# Designing a nanobody against ribosomal protein uL29

The surface that this nanobody (VHH) covers on large ribosomal subunit protein uL29, from Planctomycetota, is almost entirely helical. It mixes small alanines and larger hydrophobic side chains with a few acidic residues and many arginines.

Target sequence: MTSLTELHEMSDEQLDATAKEAAETLFRLRFQSQSERLNTPSEIRKNRRLIARVKTIQTQRERAAQNA

Starting nanobody: EVQLVESGGGVVQPGGSLRLSCAASGFTFSKYLMYWYRQAAGIERELIASIQPSGSALYVDSVKGRFTISRDNSENTMYLQMNSLRAEDTGLYYCARDEYDPFDYDYYLGPSYLYWGQGTLVTVSS

Modelled complex:
Amino acid sequence: MTSLTELHEMSDEQLDATAKEAAETLFRLRFQSQSERLNTPSEIRKNRRLIARVKTIQTQRERAAQNA
Amino acid sequence: EVQLVESGGGVVQPGGSLRLSCAASGFTFSKYLMYWYRQAAGIERELIASIQPSGSALYVDSVKGRFTISRDNSENTMYLQMNSLRAEDTGLYYCARDEYDPFDYDYYLGPSYLYWGQGTLVTVSS
């Protein structure tokens, strides 16, 4: 899992790519959970958390840009 | 409060087309990953498509090439264009929003982690 420190160091473009990749992984995991009774809850949670962290940083940057 | 309201369902012949809408309110729609699910009688809801805030879309194989998910962030609305409809596409279609809370990372316990609309019925019959 990418650390919060690593996320803060990313460019806006890198953050977008990170969120895109996590969304793609989440789609695959949700599809697999429909057809399989697997222990995927932790992987789904990891990717949802990653997306949430990226969104938080993006919001912080948007607010900083508006207040600068 | 979060609200998702689906519309556009109806009765159509095989090979026909329908366009579903999902009107969203109570949250910043443009920031959220959104999904379409469907549910046929006697089975669990199944994921069919997702769309990122950017408009980048993913589809399950059974609908790829026939369905197009889209969003209009200025209108807080997600769409599903369904072409070449088949009898097996009959069901109740739900839009769904992924849960987001940066302070509560334990939002996963299966389908209950999504906010759901009430659904719109699509019937494909000859």

All structures and binding effects here are model predictions, and experiments might show something different. Residues are numbered sequentially along each chain, without an antibody numbering scheme. Mutations are always in the binder, in its three variable loops, CDR1 to CDR3. Each mutant is built on and compared with the working design, the best so far. At first this is the starting nanobody, which cannot be placed on the target with confidence.

1. S50→R + Y105→F puts a long, positive side chain in CDR2 and removes a hydroxyl from CDR3. Neither original residue has reliably assigned contacts. The pair is predicted to reduce affinity for the target. The mutant also lacks a dependable pose, so contacts cannot explain the loss, and the starting sequence stays.

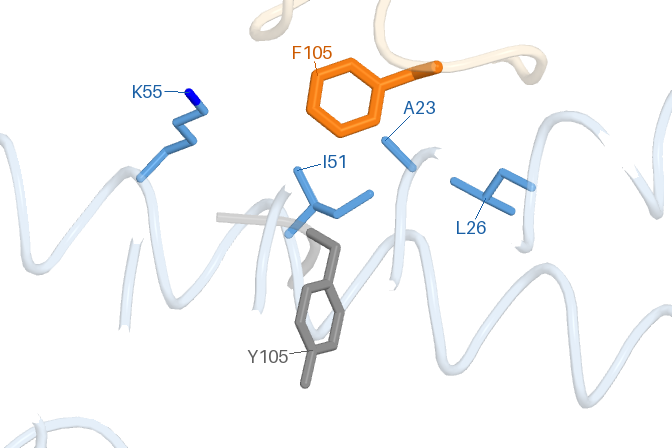
Y105→F is shown with the old side chain in gray, the new one in orange and target A23, L26, I51 and K55 in blue. The close-ups each come from a single predicted structure, whose polar contacts are dashed; only those that persist from model to model count as bonds in the text.

2. Q52→K + L58→Y + Y105→D adds a positive charge and an aromatic ring to CDR2 and trades a CDR3 ring for an acid. The old residues' partners are again unknown. This mutant is dropped, as it is expected to bind worse. Its placement remains uncertain, and no single mutation can be blamed.

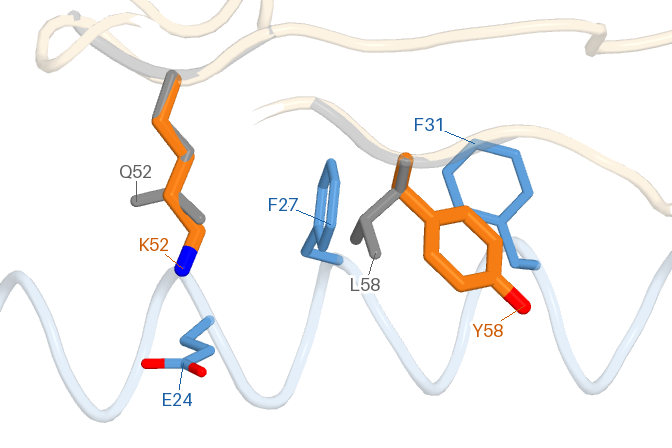
Q52→K + L58→Y appears beside target E24, F27 and F31.

3. L33→I + L58→W replaces two leucines of unknown contacts, moving a branch point in CDR1 and adding a large indole to CDR2. Against the working design, the pair likely loses on predicted binding and is set aside. No settled binding mode emerges to suggest why.

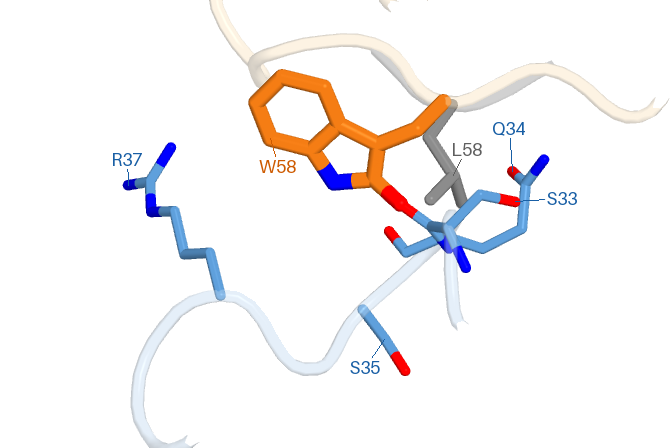
L58→W is drawn with target S33, Q34, S35 and R37.

4. S56→W + L58→F + Y108→R installs two aromatic residues in CDR2 and an arginine in CDR3, at positions with no established partners. Bearing these mutations, the binder is predicted to bind far more strongly, and it becomes the working design. It now has a well-defined pose. W56 lies against target D16, A19, K20 and A23, and F58 against target A23, E24 and F27, while R108 makes no lasting contact. Alanines leave room for broad rings to approach a helix closely, so the two aromatics probably supply the gain, although neither is tested alone.

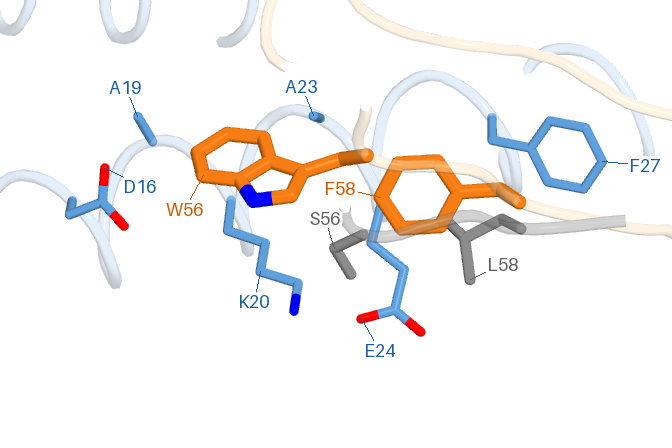
S56→W + L58→F is shown with target D16, A19, K20, A23, E24 and F27.

5. F103→D + Y113→S replaces two CDR3 aromatics, neither in steady contact with the target, with small polar residues. The change leaves the binder's modelled hold tighter, and both mutations are carried forward. The new residues find no regular partners either, and binder Y107 stops resting on target R48. The contacts do not explain the gain, though an added negative charge may suit this arginine-rich surface.

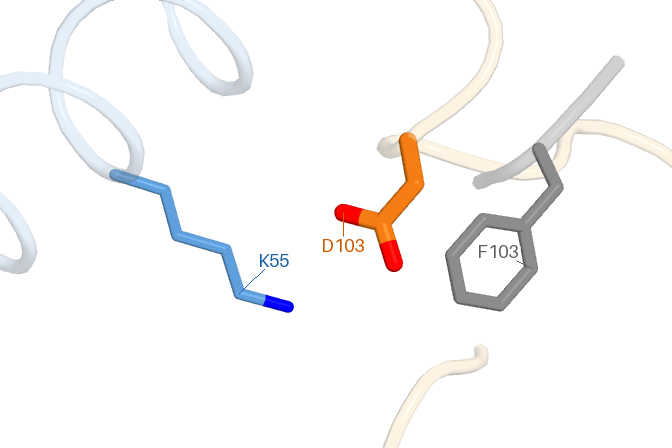
F103→D is drawn with target K55.

6. Y59→W + D98→P + Y100→D alters CDR2 and CDR3 together. Y59 only grazes target F27, whereas D98 forms salt bridges with target R30 and R48, and Y100 leans on that same R48. The combination is predicted to reduce affinity and is discarded. W59 still just brushes target F27, but P98 and D100 disengage. The binder shifts, bringing its D104 to target R30 and its Y105 to target L26 and R48, while its Q52 leaves target A23. These new contacts apparently fail to repay the lost charge pairing and packing.

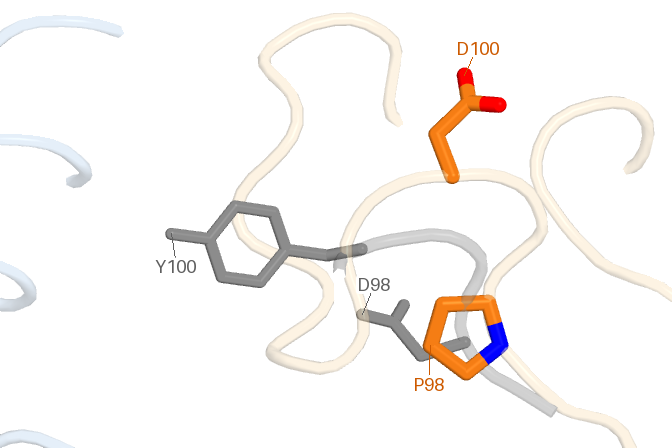
D98→P + Y100→D is shown with no target residue near enough to draw.

7. W56→Y + F58→W + Y107→H exchanges three rings for others. In CDR2, W56 covers target D16, A19 and K20, and F58 covers target A23, E24 and F27; Y107 in CDR3 has no stable partner. The mutant is dropped, with far worse predicted binding. It can no longer be placed reliably, which suggests that the CDR2 rings need a particular size and shape as well as aromatic character.

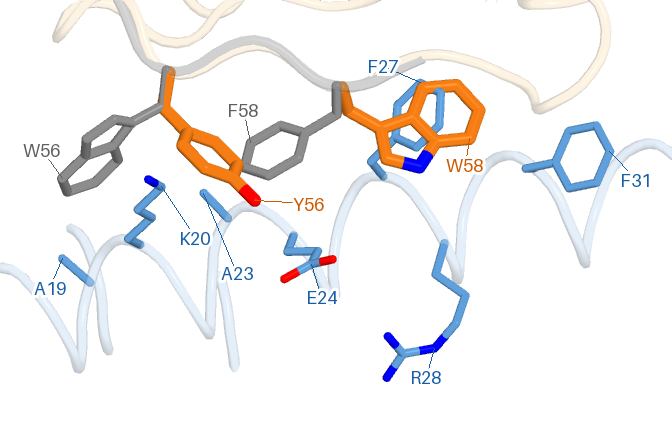
W56→Y + F58→W appears among target residues including A19, K20, A23, E24 and F27.

8. S50→I + D103→W enlarges a CDR2 serine that sits against target F27 and a CDR3 aspartate with no persistent contact. Against the working design, the pair likely loses by a wide margin on computed binding and is rejected. The pose again becomes uncertain. Isoleucine may crowd target F27, or restoring a ring at binder position 103 may undo the benefit seen in mutant 5.

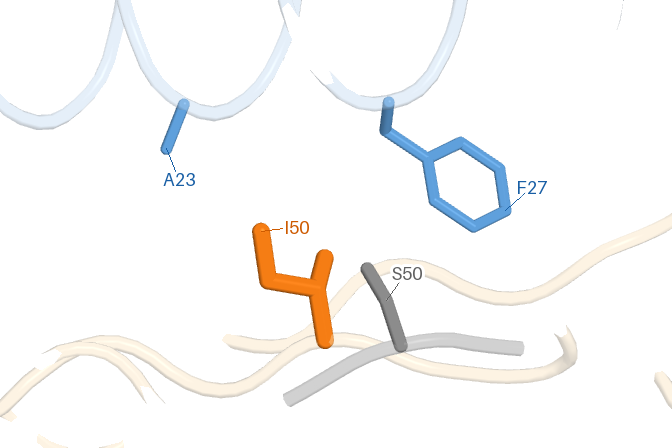
S50→I is shown beside target A23 and F27.

9. S54→K + Y107→R places positive charges in CDR2 and CDR3, where neither old residue consistently touches the target. Bearing both, the binder is expected to bind more strongly, and this becomes the working design. K54 forms a salt bridge with target D16 and a hydrogen bond to target Q58, while R107 remains unengaged. Elsewhere, framework E44 pairs with target R37, and binder Y105 settles against target R45 and R48. Lysine plausibly helps by reaching an acid that serine could not, but the more distant changes may contribute too.

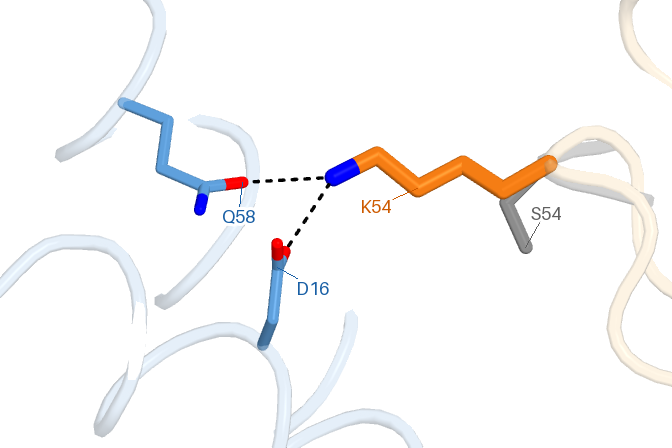
S54→K is drawn with target D16 and Q58.

10. F58→L + Y100→E removes the CDR2 ring lying on target A23, E24 and F27 and the CDR3 ring lying on target I44 and R48. This leaves the predicted hold much looser, so the working design stands. L58 loses target A23, and E100 pairs with target K55 as the binder shifts. Binder K31 also reaches that lysine, but binder E44 parts from target R37 and W56 from target A19. A new salt bridge seems poor compensation for disturbed aromatic packing.

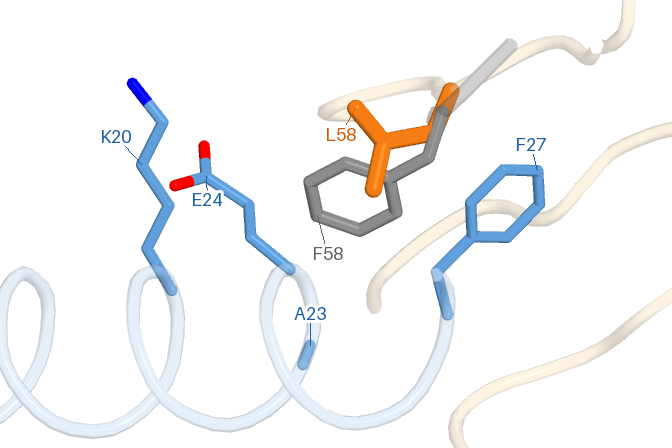
F58→L is shown with target K20, A23, E24 and F27.

11. Y35→W + F58→L + Y100→F changes all three loops. Y35 in CDR1 lies against target R30 and hydrogen-bonds to it, while F58 and Y100 have the partners given above. The combination is predicted to reduce affinity sharply and is not kept. W35 touches target F27 and R30 without the hydrogen bond, L58 retains the old ring's neighbours, and F100 keeps target R48 but loses I44. The bridge from binder E44 to target R37 also disappears. Even conservative changes may be costly when they remove hydroxyls and a flat packing face together.

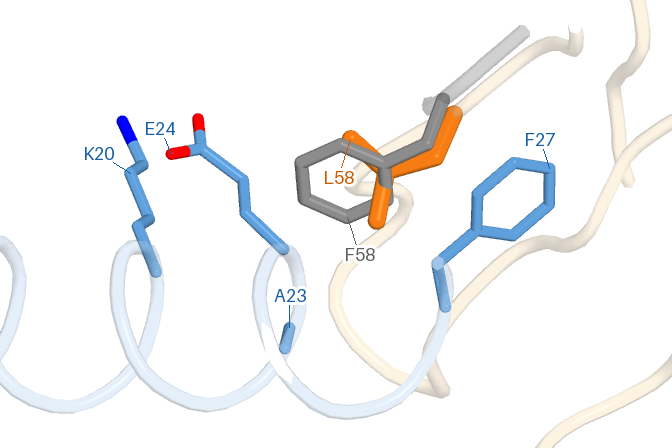
F58→L appears against target K20, A23, E24 and F27.

12. K54→Y + F58→V replaces the CDR2 lysine linked to target D16 and Q58 and shrinks the residue over target A23, E24 and F27. The mutant is dropped because it is modelled to bind worse. Y54 rests on target K55 without either polar link, and V58 keeps the same neighbours. Binder W56 gains a hydrogen bond to target D16 and contact with target I51. That may cushion the loss, which is milder than in the two preceding mutants even though valine is smaller than leucine.

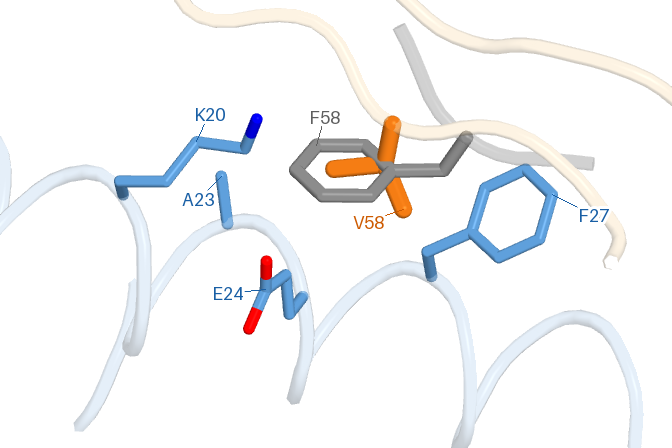
F58→V is drawn with target K20, A23, E24 and F27.

13. F58→A + G110→S cuts the ring on target A23, E24 and F27 back to a methyl group and replaces a CDR3 glycine that has no regular partner. Against the working design, the pair likely loses heavily on predicted binding and is discarded. A58 no longer reaches target A23, and S110 adds no steady contact. Binder K54 loses its bridge to target D16, and binder Y100 and Y105 lose target I44 and R45, respectively. Removing the ring may loosen the wider interface, although the glycine's flexibility could also matter.

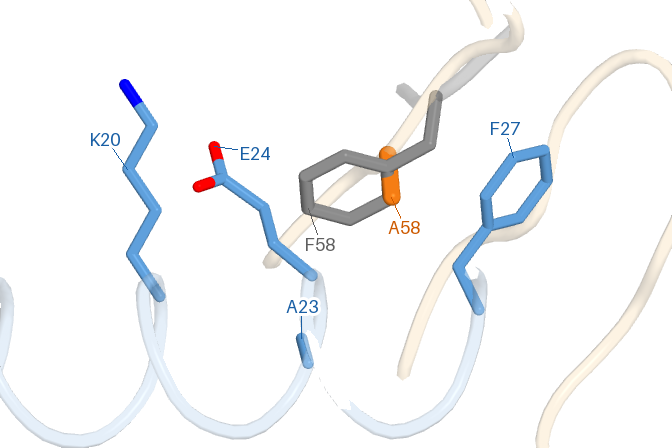
F58→A is shown beside target K20, A23, E24 and F27.

14. F58→L + Y100→Q puts leucine at the same CDR2 site and a neutral amide in place of the ring on target I44 and R48. Bearing these mutations, the binder is predicted to bind far less strongly, and neither is kept. L58 loses target A23, while Q100 only skims target I51, A52 and K55. The pose moves, bringing binder K31 to target K55, T59 and E62. The resemblance to mutant 10 suggests that the missing rings matter more than the charge at position 100.

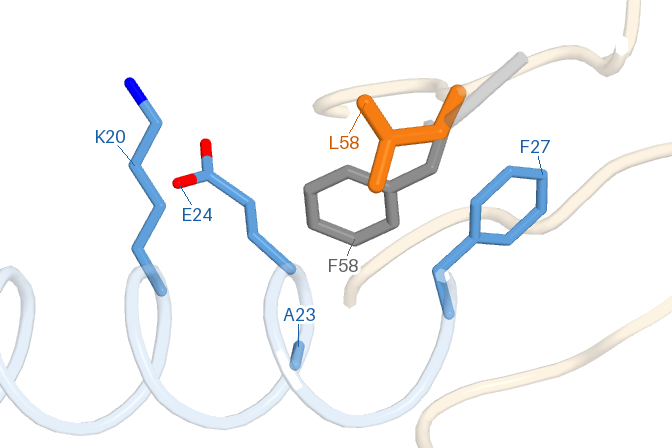
Target K20, A23, E24 and F27 are drawn around F58→L.

15. F58→L + E99→D again removes the ring over target A23, E24 and F27, and shortens a CDR3 acid that forms a salt bridge with target R30. The pair leaves the computed hold much looser and is rejected. L58 loses target A23, and D99 gives up its bridge, merely brushing target R48. In the shifted pose, binder Y100 loses target I44. Since the charge is conserved, glutamate's reach may be important, though its effect cannot be separated from that of F58→L.

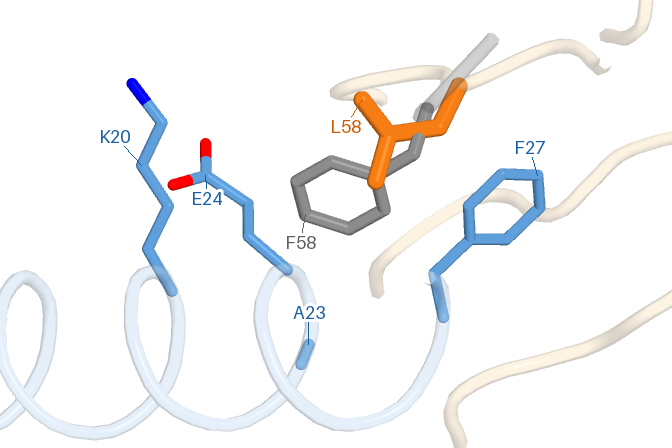
F58→L is viewed alongside target K20, A23, E24 and F27.

16. Y59→W + Y100→Q enlarges the CDR2 residue that grazes target F27 and replaces the CDR3 ring on target I44 and R48. The pair is predicted to reduce affinity greatly, and the working design is retained. W59 remains marginal, and Q100 keeps only target R48. Binder E99 gains a bridge to that arginine, but binder Y105 loses its packing on target R45 and R48, as does binder D106 on target R45. With F58 intact, the result suggests that Y100 helps organize CDR3, although W59 may share the blame.

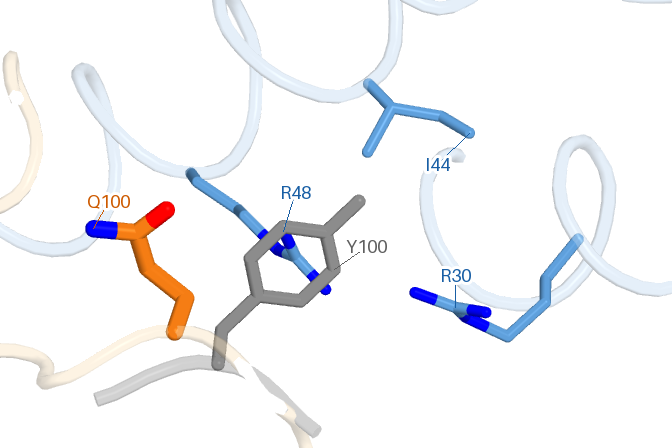
Y100→Q is shown with target R30, I44 and R48.

The best design overall is mutant 9, which carries S54→K + S56→W + L58→F + F103→D + Y107→R + Y108→R + Y113→S. It has a confidently modelled interface and is predicted to bind far better than the starting nanobody.

Final sequence: EVQLVESGGGVVQPGGSLRLSCAASGFTFSKYLMYWYRQAAGIERELIASIQPKGWAFYVDSVKGRFTISRDNSENTMYLQMNSLRAEDTGLYYCARDEYDPDDYDRRLGPSSLYWGQGTLVTVSS

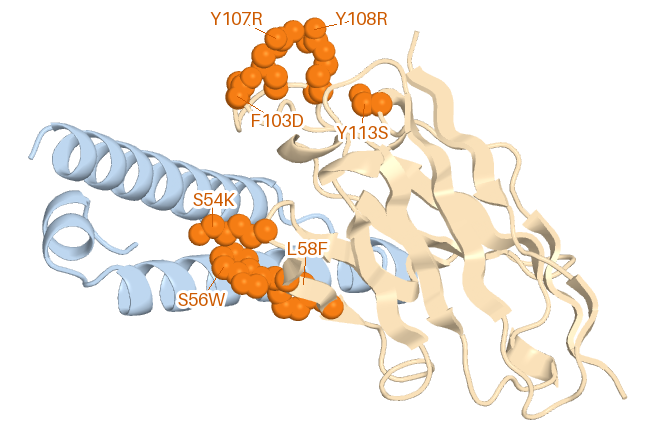
The final complex shows the target in pale blue, the binder in pale orange and the side chains that differ from the start as orange spheres.

Against this target, the predictions favor aromatic packing along a helix, supported by complementary charges. In CDR2, this means tryptophan at 56 over target A19 and K20, phenylalanine at 58 over target A23, E24 and F27, lysine at 54 reaching target D16, and a small residue at 50. Framework L47 and V60, which were never varied, add hydrophobic cover for target F27 and F31.

Around the target's arginines, the predictions favor acids and tyrosines. Binder Y35, D98 and E99 engage target R30, binder E44 pairs with target R37, and binder D106 pairs with target R45. Binder Y100 lies on target I44 and R48, and binder Y105 on target R45, R48, R49 and A52.

The changes to avoid are resizing the CDR2 rings, making position 58 aliphatic, enlarging position 50, replacing Y100, and removing or shortening the acids that face target R30. Every mutant combines several mutations, so each of these preferences is an inference, best supported by the repeated predicted losses when F58 or Y100 is replaced.